Scientist: The target is dihydroneopterin aldolase from Staphylococcus aureus.

Target sequence: MQDTIFLKGMRFYGYHGALSAENEIGQIFKVDVTLKVDLSEAGRTDNVIDTVHYGEVFEEVKSIMEGKAVNLLEHLAERIANRINSQYNRVMETKVRITKENPPIPGHYDGVGIEIVRENK

Starting minibinder: MKEILKKLIKIFRKLKREIKKLKPKLANFLKEVFEWYFREAEKAIEGKGGDAEYLIRKMRAMIRNLQRYLRRKRSQ

Colleague: All structures and effects on binding discussed here are computed, not measured.

Scientist: The first round is K23Y, in a binder loop where the lysine forms a salt bridge with the target's E24. What happens?

Colleague: Predicted binding is essentially unchanged, so the starting design remains the parent. The tyrosine rests against E24 and hydrogen-bonds to the target's S20, which may offset the lost charge pair.

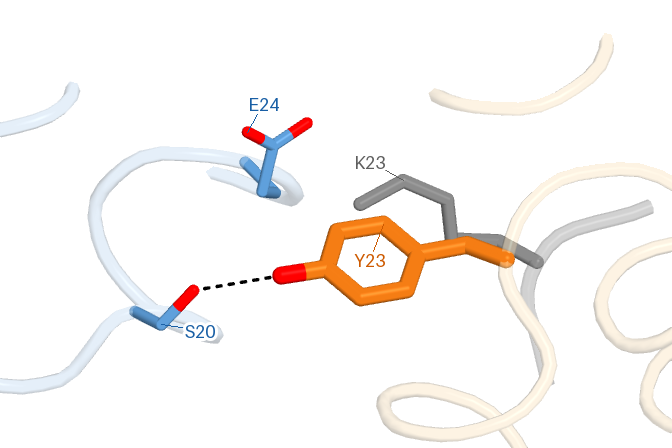
K23Y beside target S20 and E24, with the old side chain gray, the new one orange and target residues blue. Dashes in these pictures mark polar contacts in a single prediction; the description keeps to bonds found in a majority of the models.

Scientist: What about Y37L in helix 2, with R57N and R72H in helix 3? On the target, Y37 hydrogen-bonds to N102, R57 pairs with D110, and R72 bonds to Y15 and the E24 backbone.

Colleague: The combination ranks lower and is dropped. None of the replacements holds a steady contact. Losing those polar links probably hurts, though this round cannot apportion the cost.

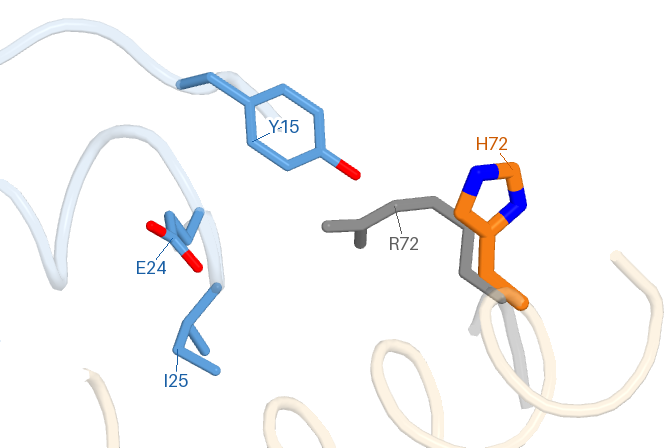
R72H near target Y15, E24 and I25.

Scientist: Next come W36H, A61T and N65F. W36 lies along the target's P106, G107 and H108, while A61 meets its N102 and N65 its Y13.

Colleague: The predicted effect is neutral, and the parent stays. Histidine gives up H108 but bonds to the G107 backbone, threonine keeps N102, and phenylalanine adds the target's Q27, I28 and N102. Gains and losses may cancel.

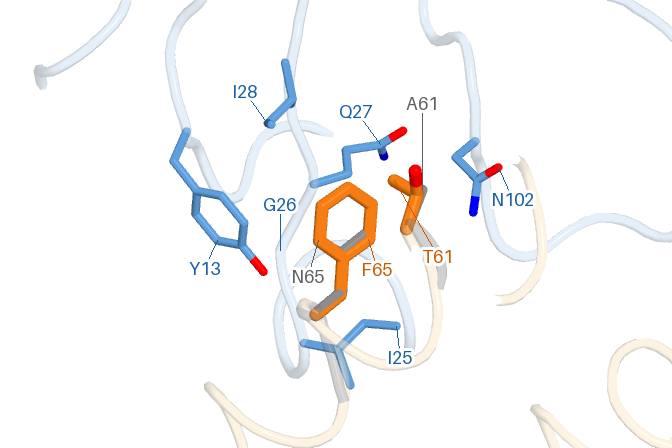
N65F and A61T with target Y13, I25, G26, Q27, I28 and N102.

Scientist: And Y69D? This helix 3 tyrosine leans on the target's E24 and I25.

Colleague: Predicted binding is greatly reduced, so tyrosine stays. Aspartate still touches I25 but puts a negative charge beside E24. Repulsion, together with losing the broad ring, is the likely cause.

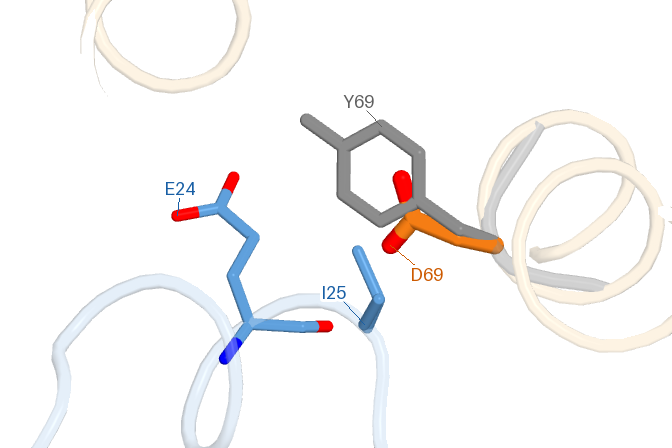
Y69D beside target E24 and I25.

Scientist: R68L replaces the neighboring arginine, which lies against the target's Y13. How does it fare?

Colleague: It is expected to be a weaker binder and is set aside. Leucine still meets Y13, but the binder's R72 loses its packing against target Y15 and its bond to the E24 backbone. Arginine's long, positively charged side chain may suit this aromatic patch better.

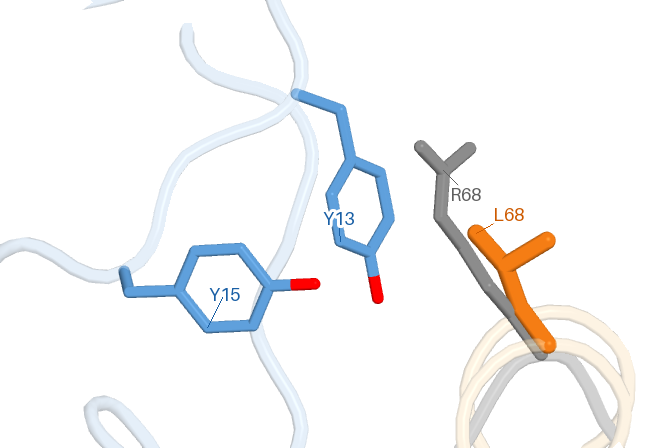
R68L with target Y13 and Y15.

Scientist: Now E32Y, V33N and N65W together. E32 grazes the target's P106, V33 sits against its P104, I105 and P106, and N65 contacts its Y13.

Colleague: This ranks far lower and is discarded. The binder cannot be placed reliably, so there are no new contacts to interpret. A polar asparagine facing a nonpolar loop, or crowding by tryptophan, could be responsible.

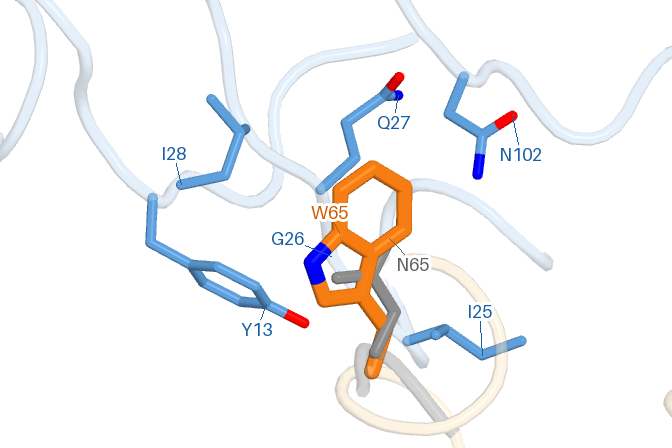
N65W with target Y13, I25, G26, Q27, I28 and N102.

Scientist: What of L30M, Y54L and M62R? L30 touches the target's I25 and M62 its P104, while Y54 covers its H108 and Y109 and bonds to the Y109 backbone.

Colleague: Predicted binding holds about level, so none is adopted. On the target, methionine adds A21, leucine keeps both rings without the hydrogen bond, and arginine bonds to the N102 and P103 backbones. These gains may balance the losses, which include the binder's K23 salt bridge.

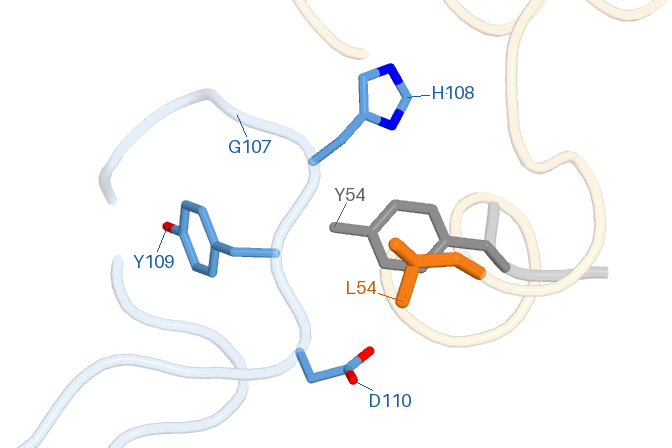
Y54L beside target G107, H108, Y109 and D110.

Scientist: Suppose Y37L comes alone, removing the tyrosine that bonds to the target's N102?

Colleague: The predicted effect is negative, and the parent stands. Leucine finds no lasting contact, and the binder's K58 loses its bonds to the target backbone at E101 and Y109, as in the earlier triple mutation. The ring may help position that lysine.

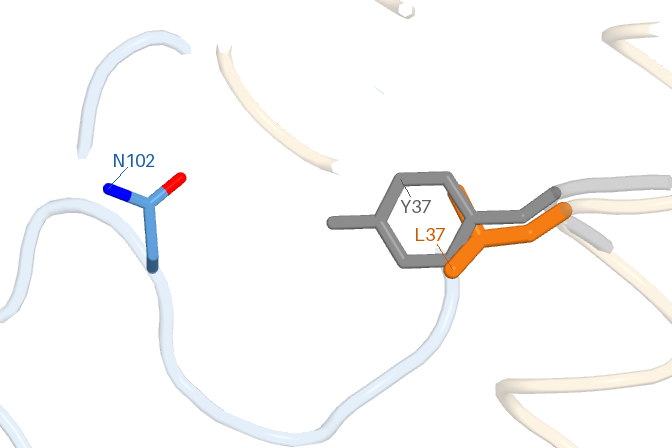
Y37L near target N102.

Scientist: Then Y54L, R57Y, M62V and Y69E. On the target, Y54 contacts H108 and Y109, R57 pairs with D110, M62 meets P104, and Y69 covers E24 and I25.

Colleague: A much weaker binder is expected, and the set is dropped. No trustworthy arrangement of the complex emerges. Another acid near E24 is a plausible culprit, given Y69D, but the other mutations may contribute.

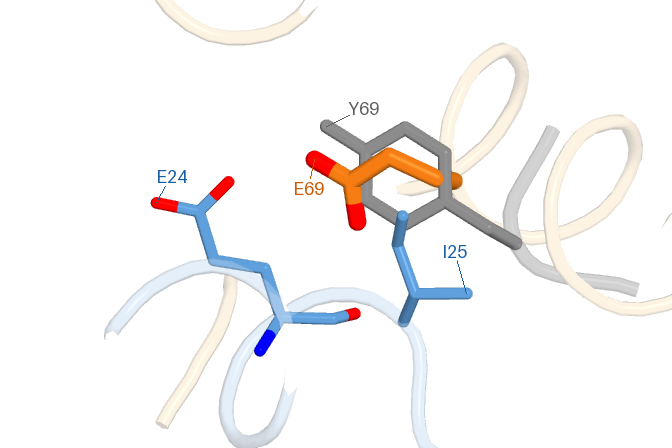
Y69E with target E24 and I25.

Scientist: How about M62I alone, where methionine reaches the target's P104?

Colleague: It ranks lower, so methionine stays. Isoleucine makes no consistent contact, and the binder's K23 salt bridge also disappears. A side chain that branches close to the backbone may lack the reach needed here.

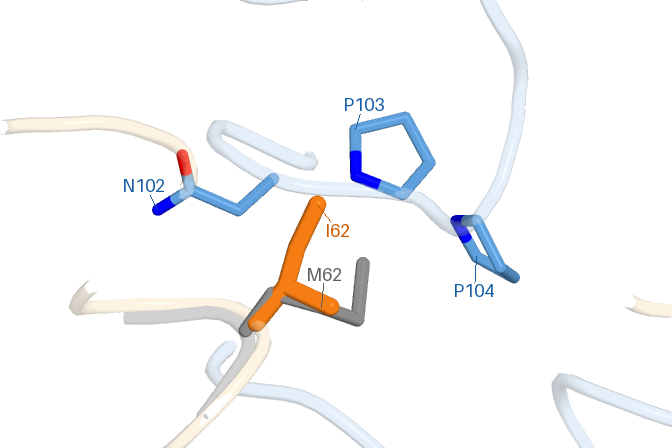
M62I near target N102, P103 and P104.

Scientist: V33L changes the helix 2 valine that faces the target's P104, I105 and P106. What follows?

Colleague: Predicted binding is improved, and this becomes the parent. Leucine touches the same residues, and the binder's Y54 gains a bond to the target's G107 backbone. The extra carbon probably fills the space against this nonpolar loop more snugly.

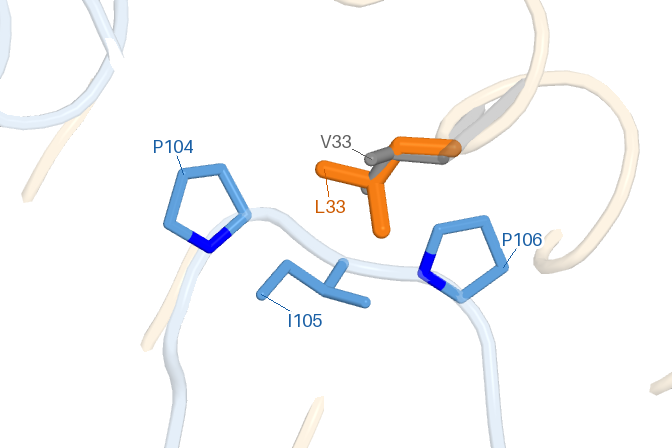
V33L against target P104, I105 and P106.

Scientist: And R68F, placing a ring where arginine meets the target's Y13?

Colleague: That ranks below the new parent and is not kept. Phenylalanine preserves the Y13 contact, but the binder's Y37 and Y54 lose hydrogen bonds. With leucine also unfavorable, nonpolar contact alone seems a poor substitute for arginine.

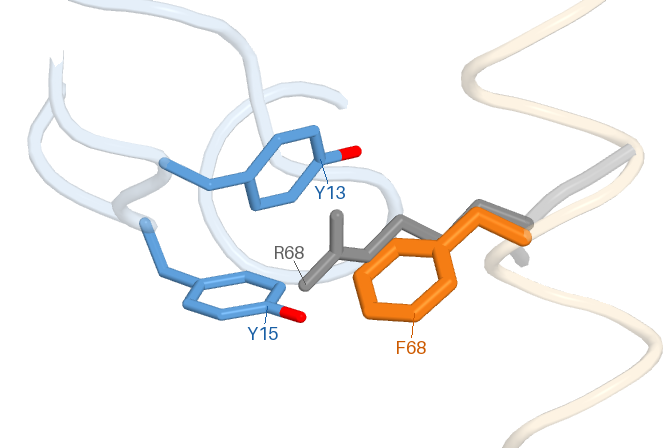
R68F with target Y13 and Y15.

Scientist: Next are Y37F, Y54L and M62H. In this parent, Y37 bonds to target N102, and M62 touches target N102 and P104. Y54 lies against the target's H108 and Y109 and bonds to its G107 and Y109 backbones.

Colleague: The predicted effect is positive, and all three join V33L in the parent. Phenylalanine has no stable target contact, leucine keeps H108, and histidine keeps N102. Hydrogen bonds are lost, so the contacts do not explain the gain, and no single mutation can be credited.

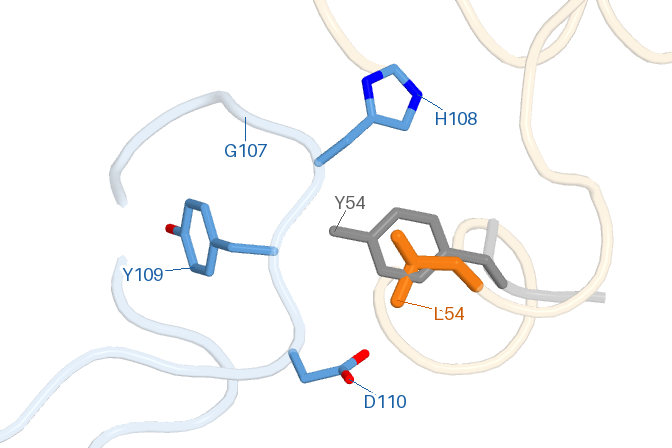
Y54L with target G107, H108, Y109 and D110.

Scientist: What does H62I do, replacing the histidine that now rests on the target's N102?

Colleague: Predicted binding is slightly reduced, so histidine remains. Isoleucine only skims the target's N102, P103 and P104, again suggesting that its shape fits this position poorly.

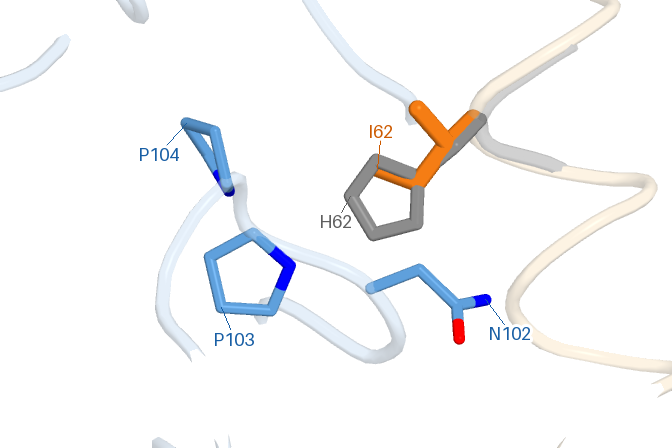
H62I near target N102, P103 and P104.

Scientist: W36F shrinks the ring system lying across the target's P106, G107 and H108. Does that matter?

Colleague: The design ranks about the same, and the parent keeps tryptophan. Phenylalanine covers the same stretch, so a single ring appears sufficient.

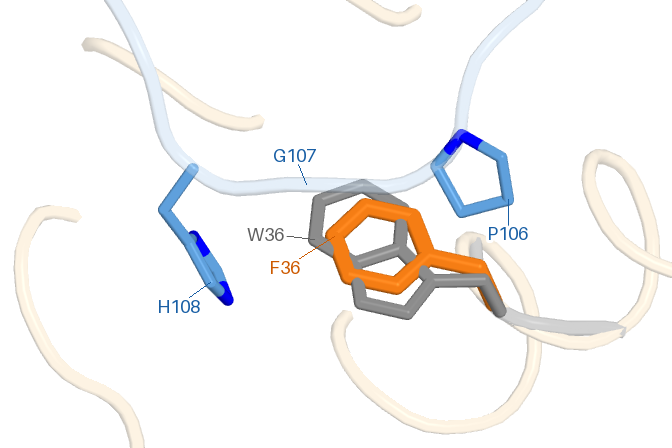
W36F along target P106, G107 and H108.

Scientist: And L33I? The leucine currently contacts the target's P104 and P106.

Colleague: There is little predicted change, so leucine stays. Isoleucine holds P104 and trades P106 for the target's I105. Either shape seems to supply enough nonpolar bulk.

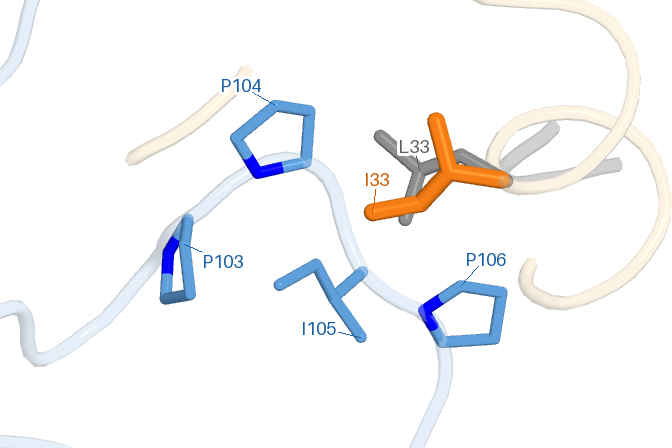
L33I beside target P103, P104, I105 and P106.

Scientist: R72M removes the arginine that bonds to the target's Y15 and E24 backbone. What is the result?

Colleague: Predicted binding is about unchanged, and the parent is retained. Methionine merely brushes Y15, while the binder's F29 and E32 pick up the target's P104 and P106. Either those contacts compensate or the arginine's bonds may be worth little.

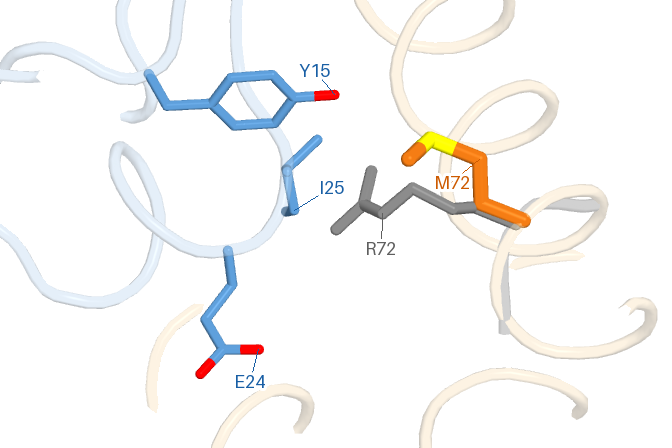
R72M near target Y15, E24 and I25.

Scientist: Consider E32M, W36L and A61S. E32 just reaches the target's P106, W36 spans its P106 through H108, and A61 sits against its N102.

Colleague: Together they reduce predicted binding and are left behind. Methionine has no persistent contact, leucine retains only P106, and serine bonds to N102. The binder also loses R57's salt bridge and K58's bond to N102. Thinner coverage of the loop may contribute, though W36L is not isolated.

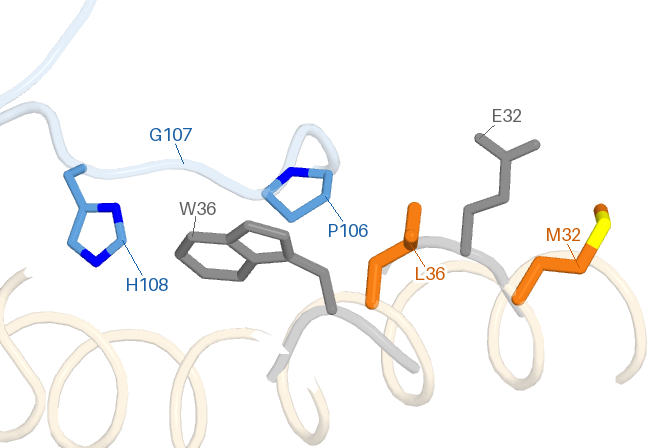
W36L and E32M with target P106, G107 and H108.

Scientist: How about F29V, L30M, W36F and L66I? F29 lightly contacts the target's S20, L30 and L66 both meet its I25, and W36 covers its P106 through H108.

Colleague: This ranks slightly higher and becomes the parent. Methionine and phenylalanine preserve the old contacts, valine grazes the target's S20 and A21, and isoleucine eases away from I25. The binder's L26 and L54 gain target E24 and Y109, respectively, so a subtle repacking may underlie the shared gain.

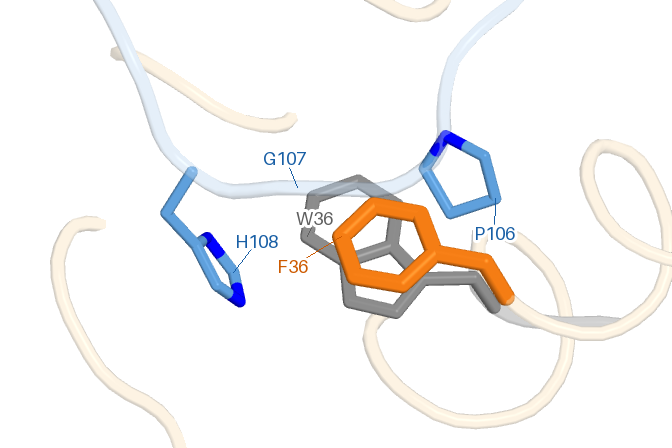
W36F beside target P106, G107 and H108.

Scientist: Which design is best overall?

Colleague: That last one, carrying F29V, L30M, V33L, W36F, Y37F, Y54L, M62H and L66I. It ranks far above the start, with a confidently predicted interface.

Final sequence: MKEILKKLIKIFRKLKREIKKLKPKLANVMKELFEFFFREAEKAIEGKGGDAELLIRKMRAHIRNIQRYLRRKRSQ

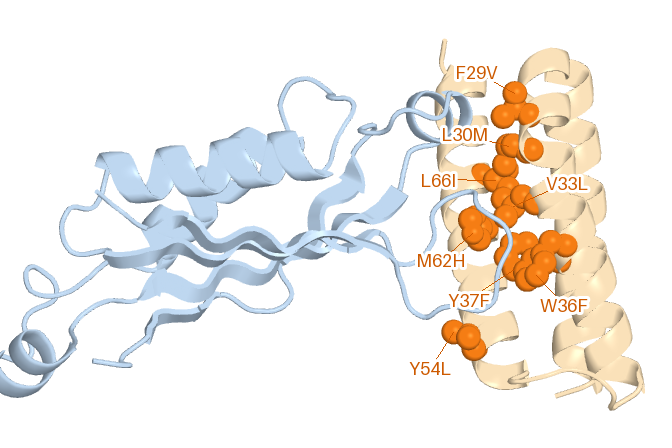
The final complex, with the target pale blue, the binder pale orange and side chains that differ from the start as orange spheres.

Scientist: So what does this target want from a binder?

Colleague: The predictions favor nonpolar cover for the target loop from P104 to Y109. On the binder, that means leucine or isoleucine at 33 and an aromatic ring at 36, with leucine acceptable at 54. Binder L26, M30 and Y69 cover a second patch around the target's I25.

Around those patches, the best design keeps K58 bonded to the target backbone, R57 paired with target D110, and R68 against target Y13, where arginine outranks leucine and phenylalanine. A ring seems preferable at binder position 37 even without direct contact, and methionine or histidine outranks isoleucine at 62. K23 and R72 each tolerate a replacement despite their polar bonds.

The predictions argue most clearly against an acid at binder position 69, beside the target's E24, and they also disfavor leucine at 37. Asparagine at 33 and leucine at 36 are suspect too, although that evidence comes only from combined mutations.